Target, programmed cell death protein 5 from Hyalella azteca: MRSQAQQQEQQERETTKKSIIGQVLSQEAAARLNTICLAKPDKGKQLEAFIINLATSGRLMGKMSEPELISIVEQLNKQTSKNTKVKFDRRRAALDSDSD

Starting antibody Fv: VH: EVQLQESGPSLVKPSQTLSLTCSVTGDSLPFEAYSWIRKFPGNKLEYMGYISFFGSTGYHPSLKSRISITRDTSKNQHYLQLSSVTTEDTATYYCANGFLEYWGEGTLVTVSA VL: DIVLTQSPATLSVTPGDSVSLSCRASQSVGIRLHWYQQKSHESPRLLIKYRRYLESGIPSRFSGSGSGTDFTLSINSVETEDFGMYFCQQNFEDPHTFGGGTKLEIK

The site centers on a target loop, G58 to M64, and the helices around it. The heavy chain (HC) starts against R59, M61 and the helix bearing E68, I72 and Q75, while the light chain (LC) meets E12, T16, I20, Q23 and T56. Antibody residues are marked HC or LC and numbered sequentially along each chain; unmarked residues are the target's. All structures and effects on binding here are computed, not measured. Each design is built on and compared with the template, the best sequence so far.

Design 1 combines HC P30A/F99Y with LC I31G/Y50G. HC P30 has no steady contact, HC F99 rests on S57 and G58, LC I31 on T16, and LC Y50 on I20 and T56. The set is predicted to be harmful, and no reliable complex emerges. The glycines remove packing side chains, a plausible cause that cannot be separated from the other mutations.

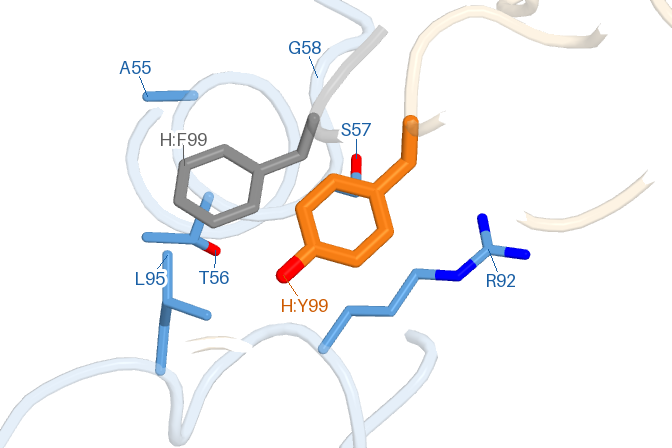
HC F99Y near T56, S57 and G58, with the old side chain gray, the new one orange and target residues blue. In every panel, a dashed line is a polar contact in that particular model; some don't hold up in repeat predictions, and the text doesn't count them.

Design 2 is LC R32F, replacing an arginine that lies against Q23. It is expected to enhance affinity and becomes the template. The phenylalanine reaches I20 as well as Q23, and a ring probably suits this partly nonpolar helix face better than a charge does. Elsewhere, HC E101 pairs with R91, LC R52 pairs with E9, and LC K49 hydrogen-bonds to the T56 backbone.

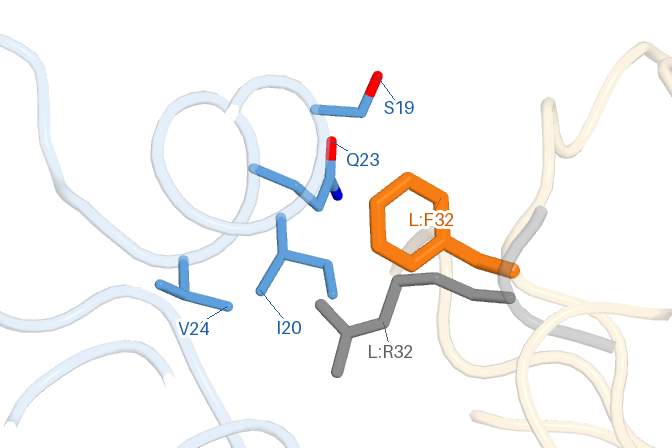
LC R32F beside S19, I20, Q23 and V24.

Design 3 makes HC E32L/A33V/E101Q and LC F32I. HC E32 and HC E101 form salt bridges with R59 and R91, HC A33 touches R59, and LC F32 covers I20 and Q23. Affinity is expected to fall. The antibody adopts another pose, with HC L32 on I20, HC V33 on T56 and G58, HC Q101 grazing G62 and LC I32 disengaged. Losing the bridges and the ring together may leave the old orientation poorly anchored.

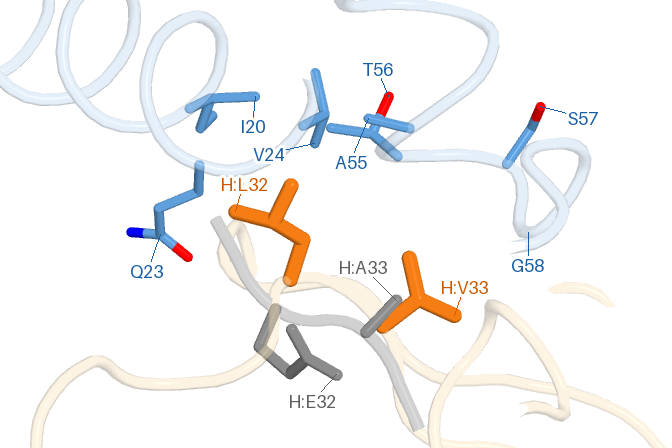
HC A33V/E32L near I20, Q23, T56 and G58, with the old binder laid onto the new pose.

Design 4 is HC F31Y/S56R. In the template, HC F31 only grazes R59 and HC S56 has no steady partner. The pair is predicted to be helpful and is carried forward. The tyrosine packs against R59 and hydrogen-bonds to Q75, while the arginine bonds to the M61 backbone and bridges to E68. Either could explain the gain, which comes despite losing the bridge between HC E101 and R91.

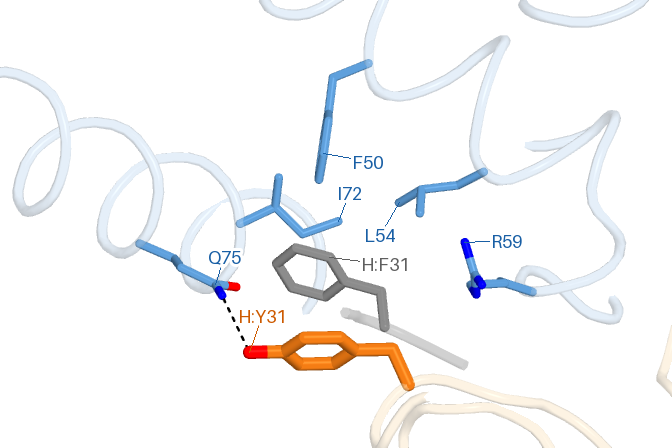
HC F31Y among F50, L54, R59, I72 and Q75.

Design 5, HC Y31F/Y50I, alters the tyrosine that meets R59 and Q75 and the one lying on M61. It is expected to reduce affinity sharply, and the model finds no dependable pose. Since phenylalanine at HC 31 allowed a complex earlier, the isoleucine is the stronger suspect.

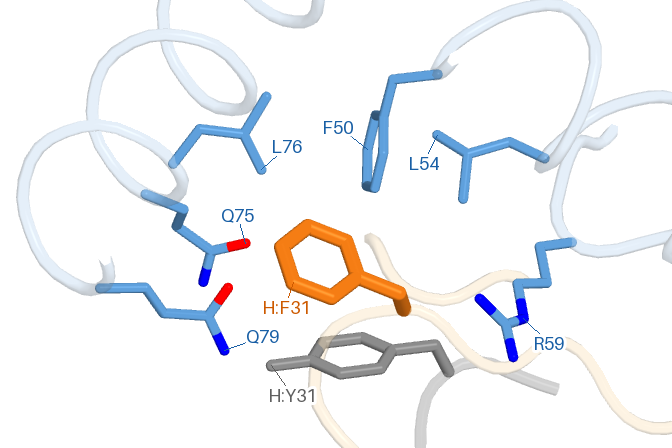
HC Y31F near F50, L54, R59 and Q75.

Design 6 introduces HC S28D/P30E and LC N91T/D94E, all at positions without steady contacts. Predicted affinity improves, making this the template. HC D28 bridges to R90 and makes a backbone hydrogen bond with R59, and LC T91 makes one with Q23. HC E30 brushes R59 and K87, LC E94 brushes G62, and LC F92 stops packing on Q23. Added negative charge plausibly suits this basic patch, though no mutation is tested alone.

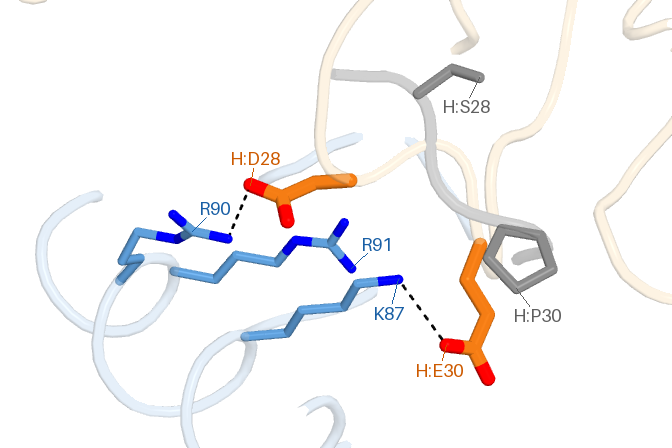
HC P30E/S28D near K87, R90 and R91, with the old binder laid onto the new pose.

Design 7 pairs HC E101Q with LC G30D. The glutamate now only skims S57, and the glycine has no steady contact. The pair is predicted to be harmless but no better, so the template stays. HC Q101 hydrogen-bonds to R92 and LC D30 grazes S19, peripheral contacts that seem to count for little.

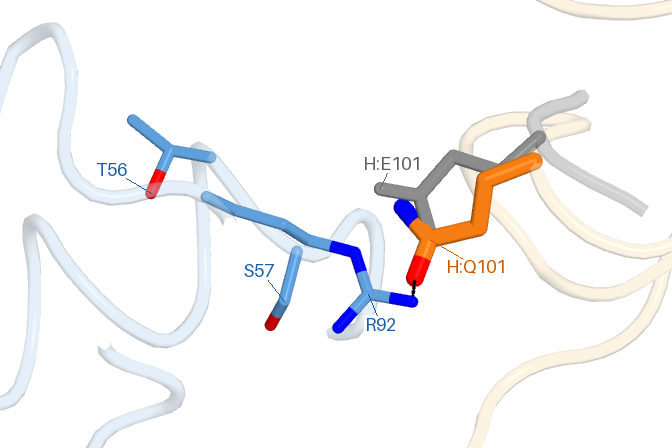
HC E101Q near T56, S57 and R92.

Design 8, HC F53G, removes a ring that packs against L54 and R59. This alone is expected to reduce affinity. Glycine scarcely reaches R59, and neighboring HC contacts with M61 and M64 lapse, although HC Y31 gains L54. The ring probably both covers nonpolar surface and steadies its loop.

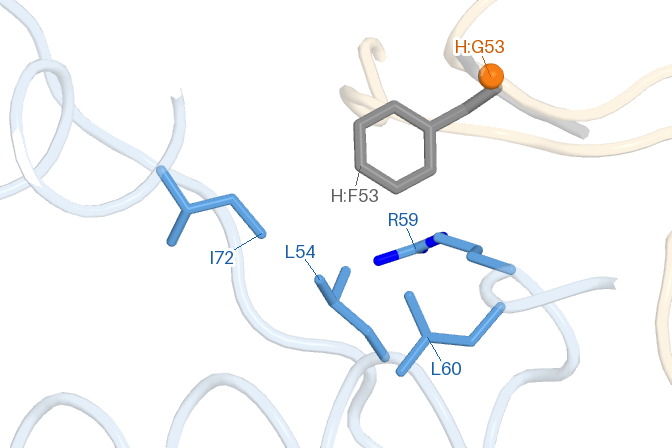
HC F53G beside L54, R59, L60 and I72.

Design 9 combines HC D28E/Y50I/F53L with LC Y50H. The HC residues engage R59 and R90, M61, and L54 and R59 respectively, while LC Y50 covers I20 and T56. The predicted effect is very harmful, with no credible pose. HC Y50I again accompanies a lost complex, but the other ring replacements could contribute.

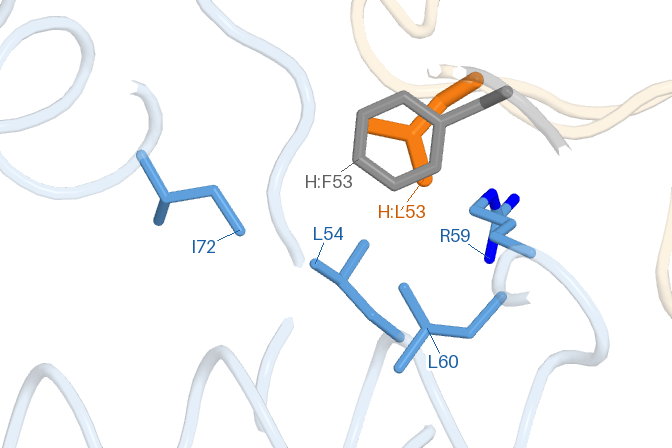
HC F53L beside L54, R59, L60 and I72.

Design 10 joins HC Y31F to LC F32N. Here the tyrosine makes a backbone hydrogen bond with R59, and the LC ring spans S19, I20 and Q23. A large loss of affinity is expected. HC F31 still packs, against F50, L54 and Q75, but LC N32 hardly reaches Q23, and LC T91 and LC F92 lose their bonds to it. That points toward the LC mutation without isolating it.

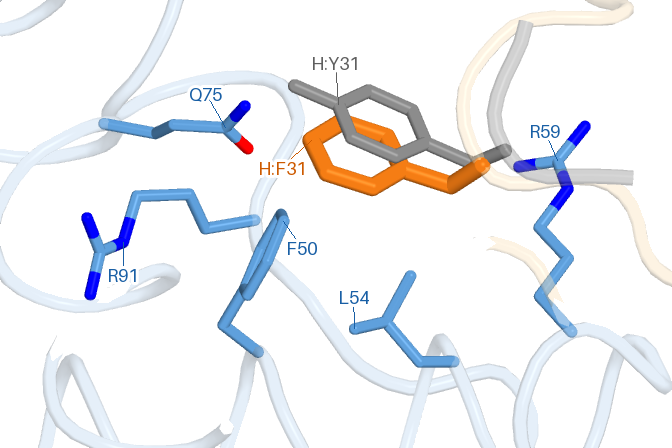
HC Y31F among F50, L54, R59 and Q75.

Design 11 carries HC E30H/Y31L/Y50H and LC Y50K. HC E30 brushes R59 and K87, HC Y31 bonds to R59, HC Y50 covers M61, and LC Y50 covers I20 and T56. Together they are predicted to be very harmful. HC H30 makes a backbone bond with R59 and HC H50 keeps M61, but HC L31 and LC K50 lose touch as the pose shifts. LC I31 also leaves T16 and S19, suggesting that the lost tyrosines helped seat the antibody.

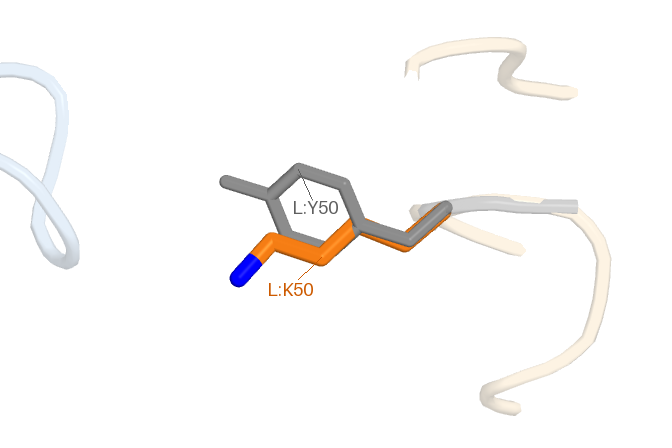
LC Y50K with the old binder laid onto the new pose and no target residue close enough to draw.

Design 12 is HC E32N/Y50H/F99N with LC Y53E. The HC residues bridge to R59, cover M61, and rest on T56 and G58 respectively; LC Y53 bonds to T16 and touches L95. The combination is expected to reduce affinity. The asparagines hydrogen-bond to R59 and the T56 backbone, and the histidine retains M61, but LC E53 only skims T16, and LC K49 and LC Y50 lose T56. The new polar contacts apparently do not repay the lost packing and charge pairing.

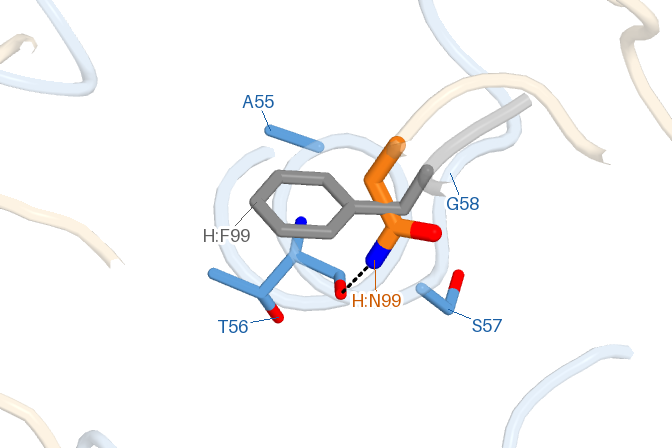
HC F99N beside A55, T56, S57 and G58.

Design 13 tests HC Y50S alone, at the tyrosine on M61. It is predicted to be harmful. Serine still touches M61, so the contacts alone do not explain the loss. A broad ring probably covers methionine better, consistent with the isoleucine and histidine designs.

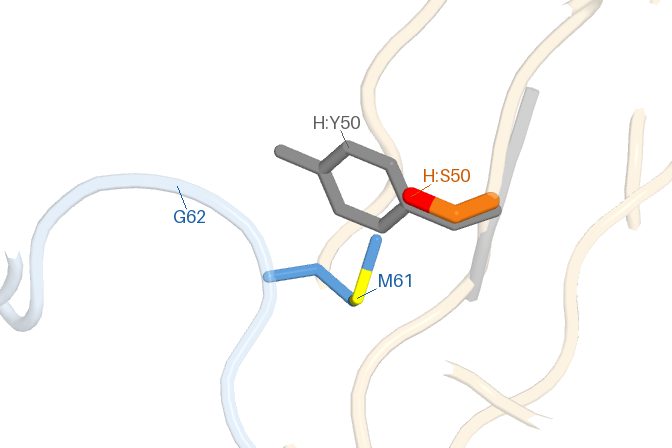
HC Y50S beside M61 and G62.

Design 14 makes HC A33V/S52T/E101Q, where the alanine touches R59, the serine touches M61 and the glutamate skims S57. This is expected to enhance affinity and becomes the template. HC V33 spans R59, L60 and M61, whereas HC T52 and HC Q101 only graze M61 and R91. HC D28 gains a bridge to R59 and HC Y31 gains F50 and L54, while HC F53 loses R59. Fuller packing by valine is a likely contributor, though it is not isolated and was also part of design 3.

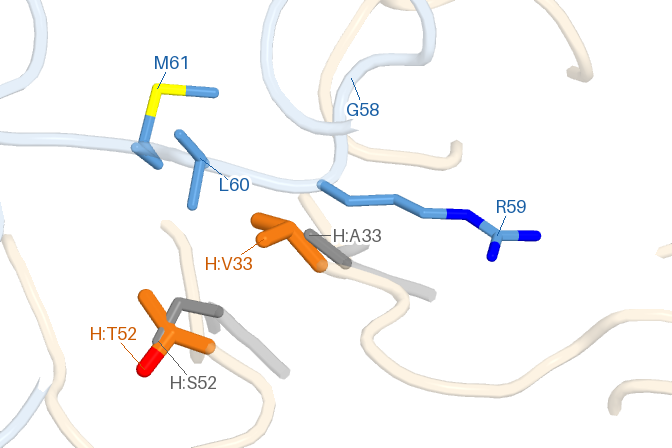
HC A33V/S52T along G58, R59, L60 and M61.

Design 15 combines HC E30I/E32L/F99L with LC L54R. HC E30 makes a backbone bond with R59, HC E32 bridges to it, HC F99 rests on T56 and G58, and LC L54 has no steady contact. Predicted affinity is essentially unchanged, and the template stays. HC I30 keeps the backbone bond, HC L32 packs on R59, HC L99 keeps T56, and LC R54 remains free. New backbone bonds from HC V33 and HC G98 to G58 may offset the lost bridge.

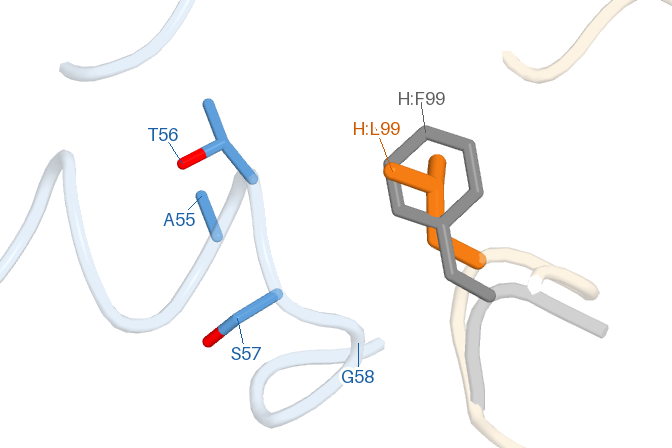
HC F99L beside A55, T56, S57 and G58.

Design 16 puts HC F99L with LC G30D/H96S. The phenylalanine lies on T56 and G58, the glycine has no steady partner, and the histidine touches M61. The set is predicted to be harmless, without displacing the template. Leucine again holds T56, and HC G98 again bonds to G58. LC D30 grazes S19 and LC S96 leaves M61, suggesting that the histidine contact is dispensable here.

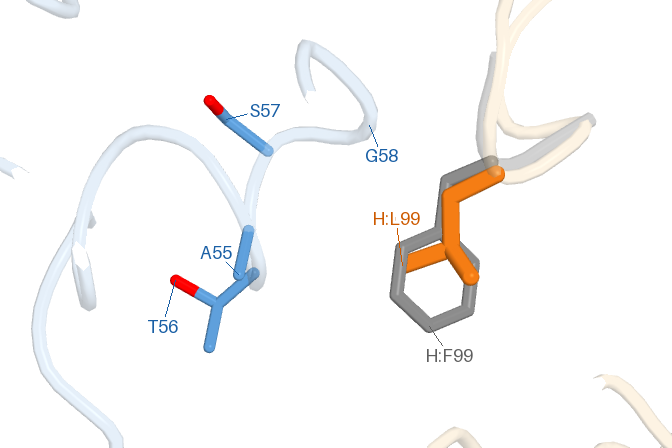
HC F99L near T56, S57 and G58.

The best overall is design 14, predicted with a confident interface to bind far better than the start. It carries HC S28D/P30E/F31Y/A33V/S52T/S56R/E101Q and LC R32F/N91T/D94E.

Final sequence: VH: EVQLQESGPSLVKPSQTLSLTCSVTGDDLEYEVYSWIRKFPGNKLEYMGYITFFGRTGYHPSLKSRISITRDTSKNQHYLQLSSVTTEDTATYYCANGFLQYWGEGTLVTVSA VL: DIVLTQSPATLSVTPGDSVSLSCRASQSVGIFLHWYQQKSHESPRLLIKYRRYLESGIPSRFSGSGSGTDFTLSINSVETEDFGMYFCQQTFEEPHTFGGGTKLEIK

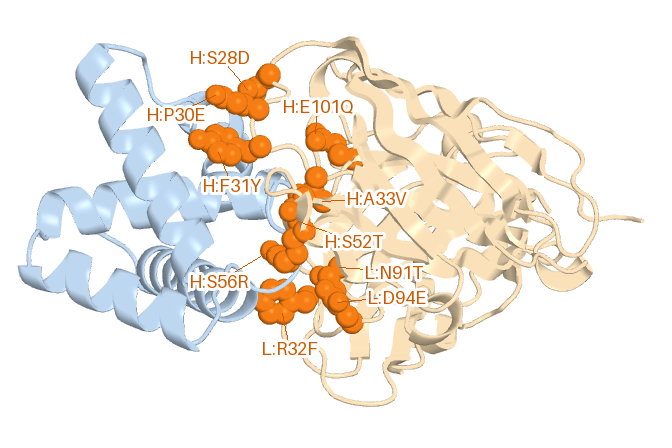
The whole final complex, with the target pale blue, the binder pale orange and side chains that differ from the start as orange spheres.

The predictions favor a binder that encloses R59 and M61 while covering the helix face at I20 and Q23. Single mutations give the firmest support for aromatic rings at LC 32, HC 50 and HC 53, although the last has no steady contact in the final model. Combined mutations support tyrosine at HC 31 against F50, L54 and Q75, valine at HC 33 along the loop, arginine at HC 56 opposite E68, and acidic residues near R59, though those at HC 30 and HC 32 appear replaceable. LC Y50 is worth keeping on I20 and T56, and HC 99 accepts phenylalanine or leucine. The unmutated HC F54 on I72, and LC R51 and LC R52 opposite the E9 and E12 patch, complete the modelled interface. The predictions argue against shrinking the rings at HC 50, HC 53 and LC 32, and against trading several packing side chains for glycine or polar residues at once.